# Designing a minibinder against a CsbD family protein

The target is a CsbD family protein from the Bacteroidota/Chlorobiota group.

Target sequence: MSDFKQTVKQWFDDDAREQQAEGLWRQFRGRLREAWGALTDDDLDRSKGQWDQLVGRIAEKTGEAREDVARKIEAIAGKMRNGAK

Starting binder: SEEDLEEIREMIEAAFPPGKPFILLLLTINNLIAELEQFYPDVSPEEADEAFDKFMAAAKLNDSDPELSQEKLDEAIDYYLELVAKYHHRHHQ

Computed backbone of the complex, before any changes:
């Protein structure tokens, strides 16, 4: 148990997390543009700070219902975690 | 031990303050699940996906509804720590 706790603590203490977040965003943004070809990087970068802004921007650009957009984004995030192709 | 589990809970709670950028929340969630799977490889994909979904429910509300987000986070942490305890017990057998 304490070994697992220390592993988690070491990650939270890791200074590289901001760089990891930038890499994760680039991957996520790419997957979103694959799903919705009309999106630009600028559209997505302006929304990366908040979930509701991301969902709203995509729904506005595509005409899809917010609920459907949110479901697709969640599916994309889940597939990225698992490394599914 | 329960003390170690409480320390983990506190660390996770501190990572989800109101207004934290979504991508940082997603990074944190991805790492928590990856550490769980790496340390306890017997955790099933279904259990890992459920934990991920519970954390995502909190992250989606982090800015718009902080109180509900915290409730969802408590549920996610409870589930996550139950998996840790469950599979840690197996290592003691």
């Amino acid at each position: 148990m304490s070994d697992f706790k220390q592993t988690v603590k070491q990650w939270f203490d890791d200074d590289a997390r901001e760089q990891q977040a930038e890499g994760l965003w680039r991957q996520f943004r790419g997957r979103l543009r694959e799903a919705w070809g009309a999106l630009t990087d600028d559209d997505l970068d302006r929304s990366k700070g908040q979930w509701d802004q991301l969902v709203g921007r995509i729904a506005e650009k595509t005409g899809e219902a917010r609920e459907d957009v949110a479901r697709k984004i969640e599916a994309i995030a889940g597939k990225m975690r698992n490394g599914a192709k | 031990s329960e003390e170690d589990l409480e320390e983990i809970r506190e660390m996770i709670e501190a990572a989800f303050p109101p207004g934290k950028p979504f991508i940082l929340l997603l990074l944190t969630i991805n790492n928590l699940i990856a550490e769980l799977e790496q340390f306890y490889p017997d955790v099933s994909p279904e259990e890992a996906d459920e934990a991920f979904d519970k954390f995502m429910a909190a992250a989606k509300l982090n800015d718009s509804d902080p109180e509900l987000s915290q409730e969802k986070l408590d549920e996610a942490i409870d589930y996550y720590l139950e998996l840790v305890a469950k599979y840690h017990h197996r290592h003691h057998q």

All structures and all gains or losses in binding described here are computed, and none has been checked by experiment.

## Contacts across the four binder helices

The first mutant is E7L/L26M/L27R. In the starting binder, E7 on helix 1 forms a salt bridge with target K5. On helix 2, L26 touches target L24 and A77, and L27 nestles among target W11, R17, Q20, A21 and L24. The mutant scores below the start, which remains the parent, the design that each substitution is made on. The salt bridge is gone, M26 keeps only A77, and R27 keeps only target L24. A charged arginine probably suits this partly hydrophobic site poorly, though any of the three substitutions could contribute.

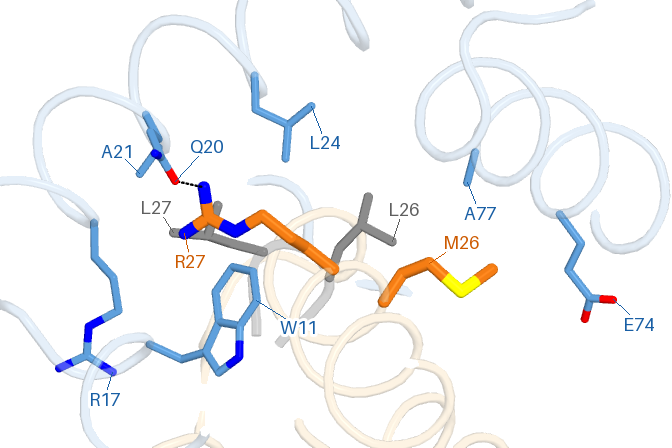
L27R and L26M near target W11, L24 and A77, with old side chains in gray, new ones in orange and target residues in blue. Dashes in these pictures mark polar contacts in a single prediction; only those that persist from model to model count as bonds in the text.

D49Y/M56A alters helix 3, where D49 pairs with target R81 and M56 only grazes target W51 and E74. The modelled interaction gets weaker. Y49 hardly reaches R81, and A56 has no lasting contact. Losing the charge pair is a plausible cause, although the smaller side chain at 56 may matter too.

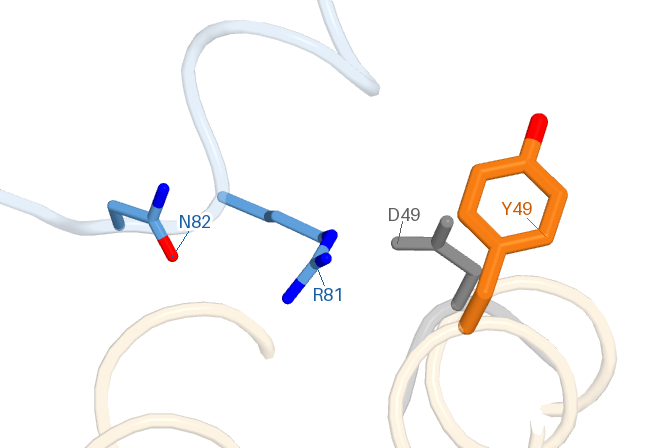
D49Y beside target R81 and N82.

H88Y replaces a helix 4 histidine that rests on target M1 and hydrogen-bonds to its backbone. This substitution is predicted to weaken binding. Tyrosine still touches M1 but makes no such bond, perhaps because its hydroxyl lies farther out than the histidine nitrogens.

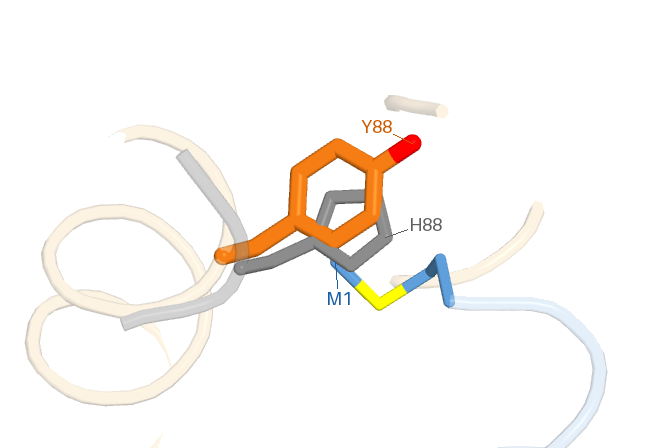
H88Y next to target M1.

E7W changes only the glutamate paired with target K5. By the score, the mutant is inferior to the parent. Tryptophan spreads over target K5, V8 and K9, yet cannot form a salt bridge. Both uncharged replacements at position 7 appear in lower-scoring mutants, suggesting that an acid serves better beside this lysine than added hydrophobic surface.

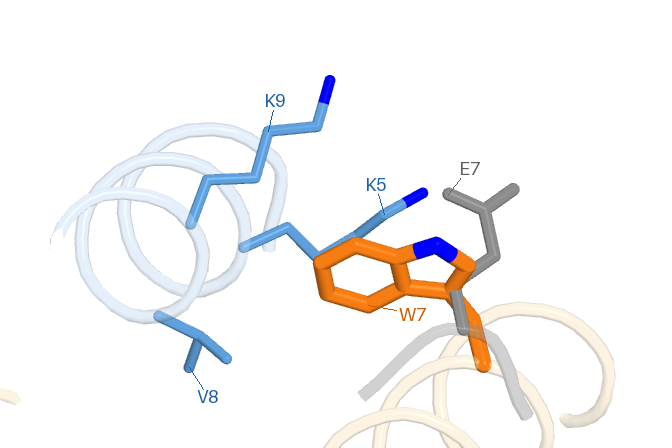
E7W with target K5, V8 and K9.

## Around target Q50, W11 and F12

D63S shortens a helix 3 side chain that lies against target Q50. The modelled interaction gets stronger, and this mutant becomes the parent. S63 hydrogen-bonds to Q50, where aspartate only made contact. A small, neutral hydroxyl may fit beside the glutamine amide more easily than a carboxylate, which is costly to strip of water.

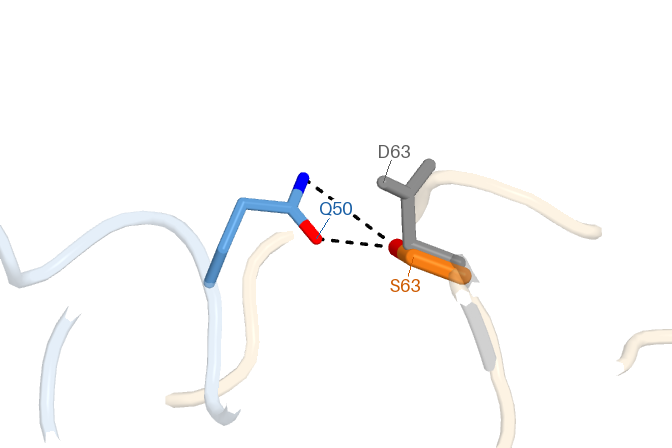
D63S beside target Q50.

In helix 2, N31E replaces an asparagine that both touches and hydrogen-bonds to target W11. It scores below the parent. E31 stays against W11 and gains a salt bridge with target R17, but the hydrogen bond disappears. In this background, the new charge pair apparently does not cover the cost of the exchange.

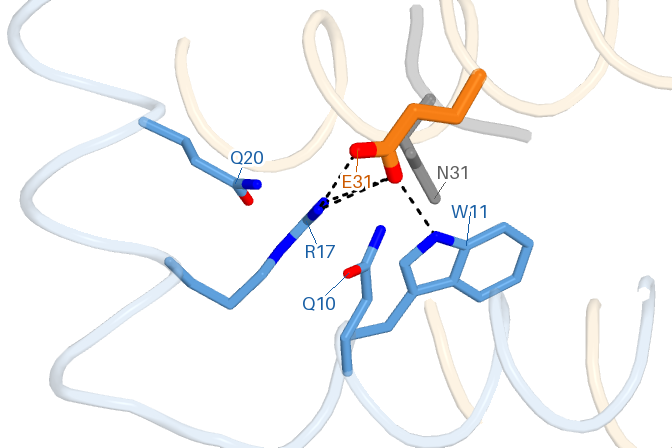
N31E among target Q10, W11, R17 and Q20.

M11I/T28S/F52W spans three helices. M11 contacts target K9 and F12, T28 contacts target W11 and F12, and F52 lies over target A77, G78 and R81. Together the substitutions are predicted to weaken binding. All three positions keep their partners, and S28 adds a hydrogen bond to target R17, so the contacts offer no clear explanation.

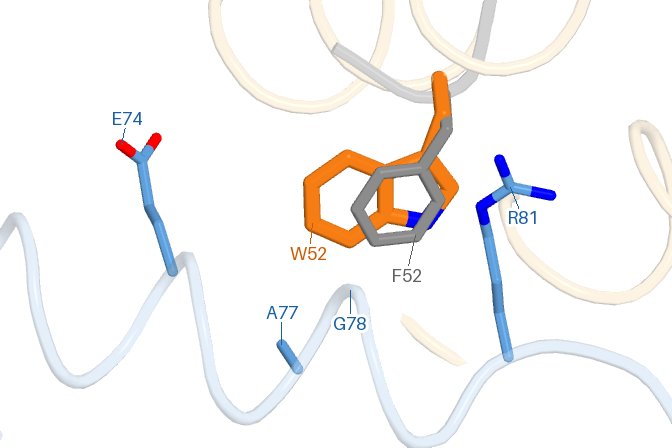
F52W facing target E74, A77, G78 and R81.

A15E/N31L/Y40I changes three neighbours of target aromatic rings: A15 touches F12, N31 bonds to W11, and Y40, in a binder loop, rests on F4. The mutant scores far below the parent. E15 gains a salt bridge with target R17, but L31 cannot hydrogen-bond to W11 and I40 loses hold of F4. Those losses, or a charge placed against F12, could each contribute.

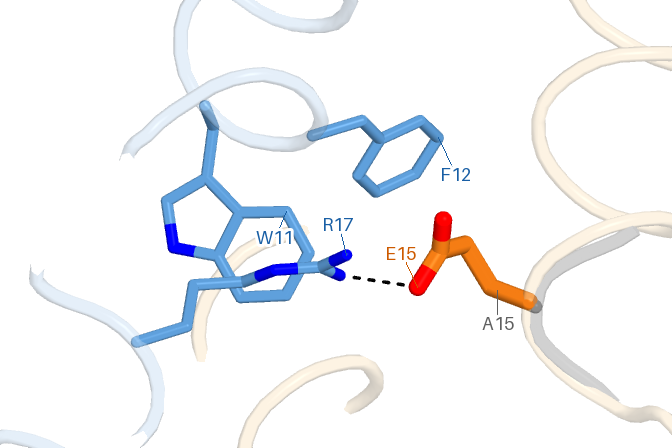
A15E near target W11, F12 and R17.

## The start of binder helix 2

I23L swaps one isomer for another at a position touching target L24 and W25. The modelled interaction gets much weaker. Leucine touches the same two residues, so the contacts do not account for the size of the drop. One possibility is that the site favors the shape of isoleucine, which branches closer to the backbone.

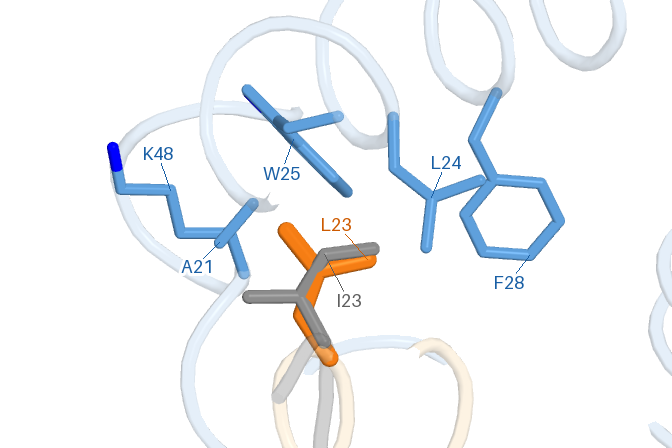
I23L with target A21, L24, W25, F28 and K48.

Next comes F22A/F39Y. F22 lies against target Q50 and W51 and makes a backbone-to-backbone hydrogen bond with target G49, while F39 touches target D3 and F4. This mutant is far inferior by the score. A22 keeps the backbone bond but loses both side-chain contacts, and binder S63 no longer bonds to Q50. Since Y39 retains its partners, removing the ring at 22 is the likelier cause, though it is not tested alone.

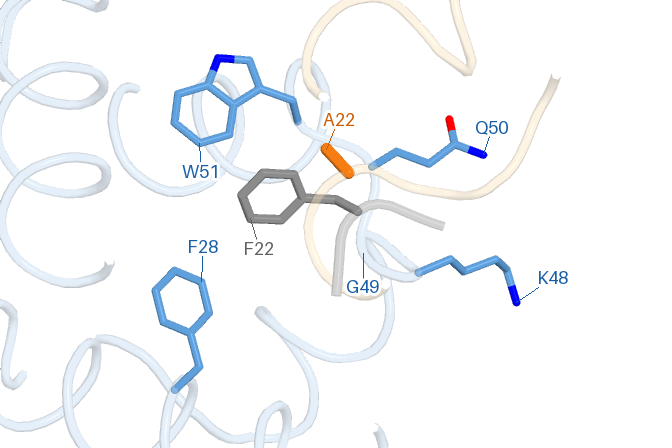
F22A near target G49, Q50 and W51.

I23D puts an acid in place of the isoleucine that contacts target L24 and W25. Binding is predicted to weaken. D23 leaves both residues for target K48, forming a salt bridge and a backbone hydrogen bond, while the bond from binder S63 to Q50 is lost. The new polar contacts seem not to replace isoleucine's fit, although the predicted penalty is smaller than with leucine.

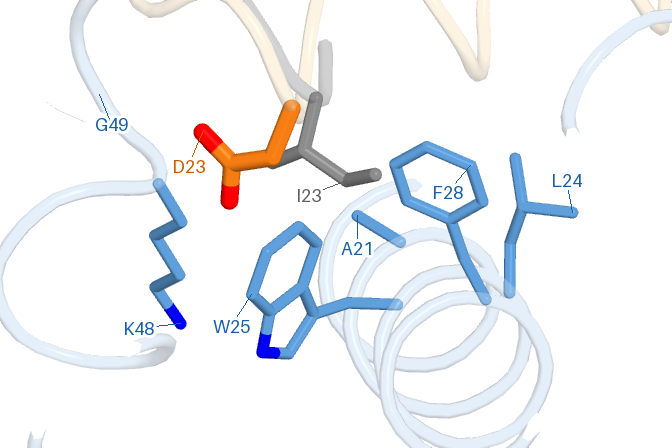
I23D near target L24, W25, K48 and G49.

## Along binder helix 2 and its neighbours

T28S/N31E alters T28, which sits against target W11 and F12, and N31, which hydrogen-bonds to W11. The pair scores below the parent. S28 bonds to target R17 but leaves both rings, and E31 touches W11 with neither a hydrogen bond nor a salt bridge. Looser packing around these aromatics may be responsible.

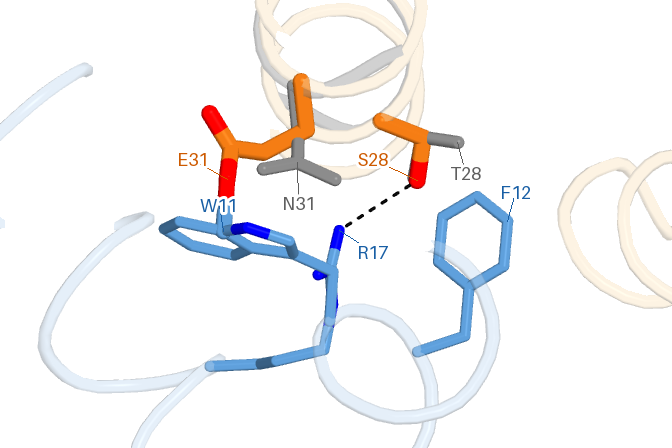
T28S and N31E beside target W11, F12 and R17.

T28S/I33L combines the same change at the threonine facing target W11 and F12 with one at I33, which contacts target R81. The modelled interaction gets weaker. L33 still reaches R81, whereas S28 only brushes target F12 and R17. Every mutant carrying S28 has scored below its parent, hinting that threonine's methyl group is useful, but each also carries other substitutions.

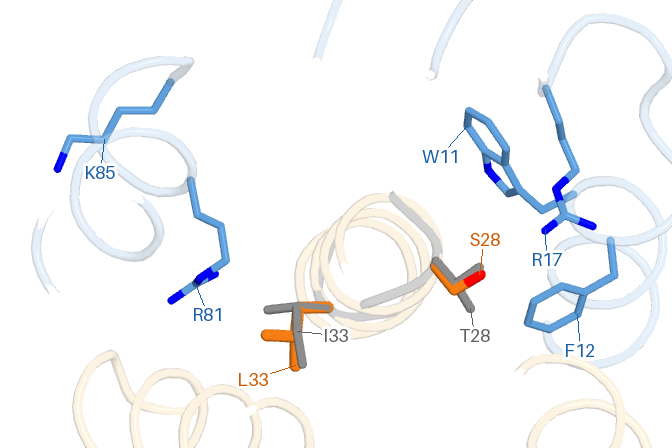
T28S and I33L with target W11, F12, R17 and R81.

In L24M/N31E/F52W, the outgoing binder L24 touches target A21, N31 bonds to target W11, and F52 covers target A77, G78 and R81. The combination is predicted to strengthen binding and becomes the new parent. W52 keeps those three partners and adds target E74, M24 lightly skims target R17, E18 and A21, and E31 touches W11 without the hydrogen bond.

The larger ring may help by covering more of the helix surface left open by small alanine and glycine residues. However, F52W has also appeared in a lower-scoring mutant and N31E scores lower alone, so the gain can only be credited to the set.

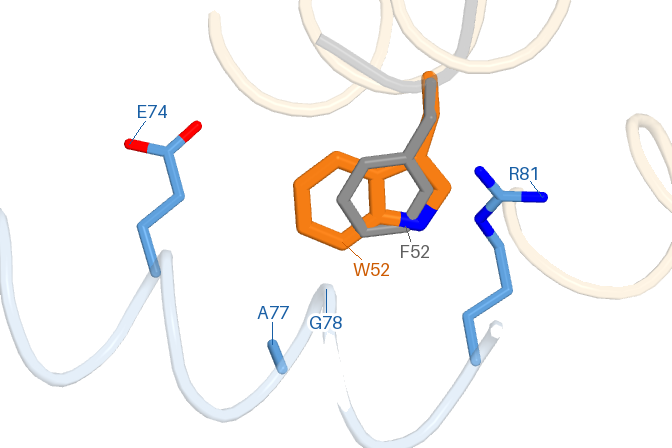
F52W against target E74, A77, G78 and R81.

M11I, now on its own, replaces the helix 1 methionine that contacts target K9 and F12. It is inferior to the parent by the score. Isoleucine keeps both partners, leaving the cause unclear; flexible methionine may simply adapt to them better. This substitution could also account for part of the earlier drop with M11I/T28S/F52W.

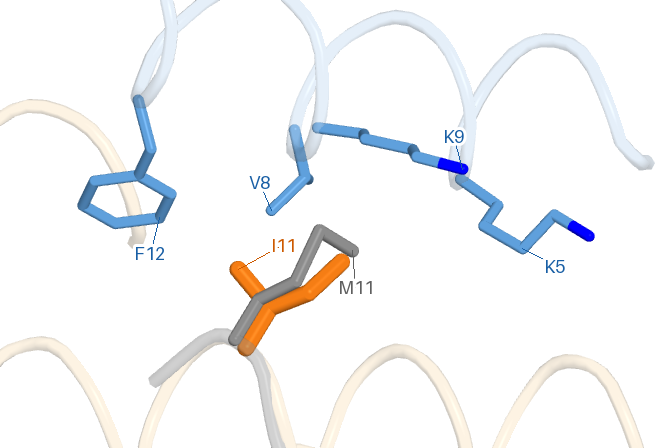
M11I among target K5, V8, K9 and F12.

I33L/E35I changes I33, which in this parent only grazes target R81, and E35, which touches target T7. The mutant scores above the parent and is carried forward. L33 remains marginal, but I35 contacts target F4, T7 and V8. Binder M11 also gains V8, and binder F39 gains T7. Replacing an acid with a hydrophobic side chain on this largely nonpolar patch is the likely benefit, though I33L may contribute. The gain comes even though binder D4 and H88 lose their hydrogen bonds to the backbone of target S2 and M1, so neither bond appears essential.

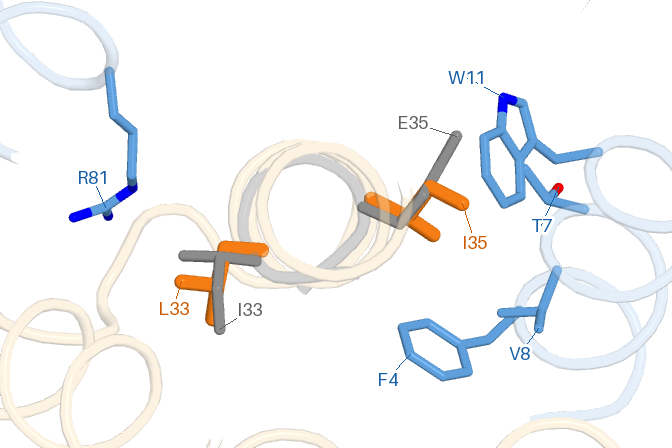
E35I and I33L with target F4, T7, V8, W11 and R81.

## The whole interface

The best design carries L24M/N31E/I33L/E35I/F52W/D63S. It scores far above the starting binder, and its interface is predicted with confidence.

Final binder: SEEDLEEIREMIEAAFPPGKPFIMLLLTINELLAILEQFYPDVSPEEADEAWDKFMAAAKLNSSDPELSQEKLDEAIDYYLELVAKYHHRHHQ

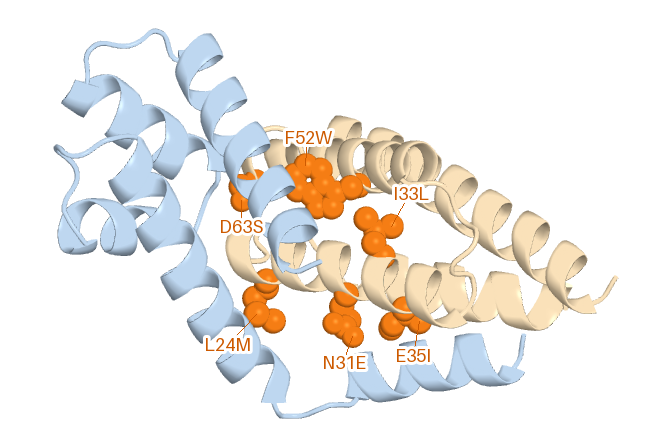
The final complex, with the target in pale blue, the binder in pale orange and side chains that differ from the start as orange spheres.

The predictions favor close hydrophobic cover of the target's N-terminal helix. Binder I8, I35, F39 and Y40 gather around target F4, while M11, A15, T28 and L32 meet target F12. Farther along, the predictions favor leucine at binder 27 between target W11 and L24, isoleucine at 23 against target L24 and W25, and an aromatic ring at 22 against target W51. Tryptophan at 52 suits the surface around target A77 and G78, at least alongside M24 and E31.

Among polar positions, the predictions favor acids at binder 7 and 49, facing target K5 and R81, and histidine over tyrosine at 88. Serine is preferred to aspartate at 63, although in the final model it touches target Q50 without the hydrogen bond.

They argue against putting charges at binder 23 or 27, removing the rings at 22 or 40, or shrinking T28, though much of this evidence comes from combined substitutions. No mutant that gains a salt bridge to target R17 or K48 scores above its parent. Even conservative swaps deserve caution, since I23L and M11I keep their partners and are still predicted to weaken binding.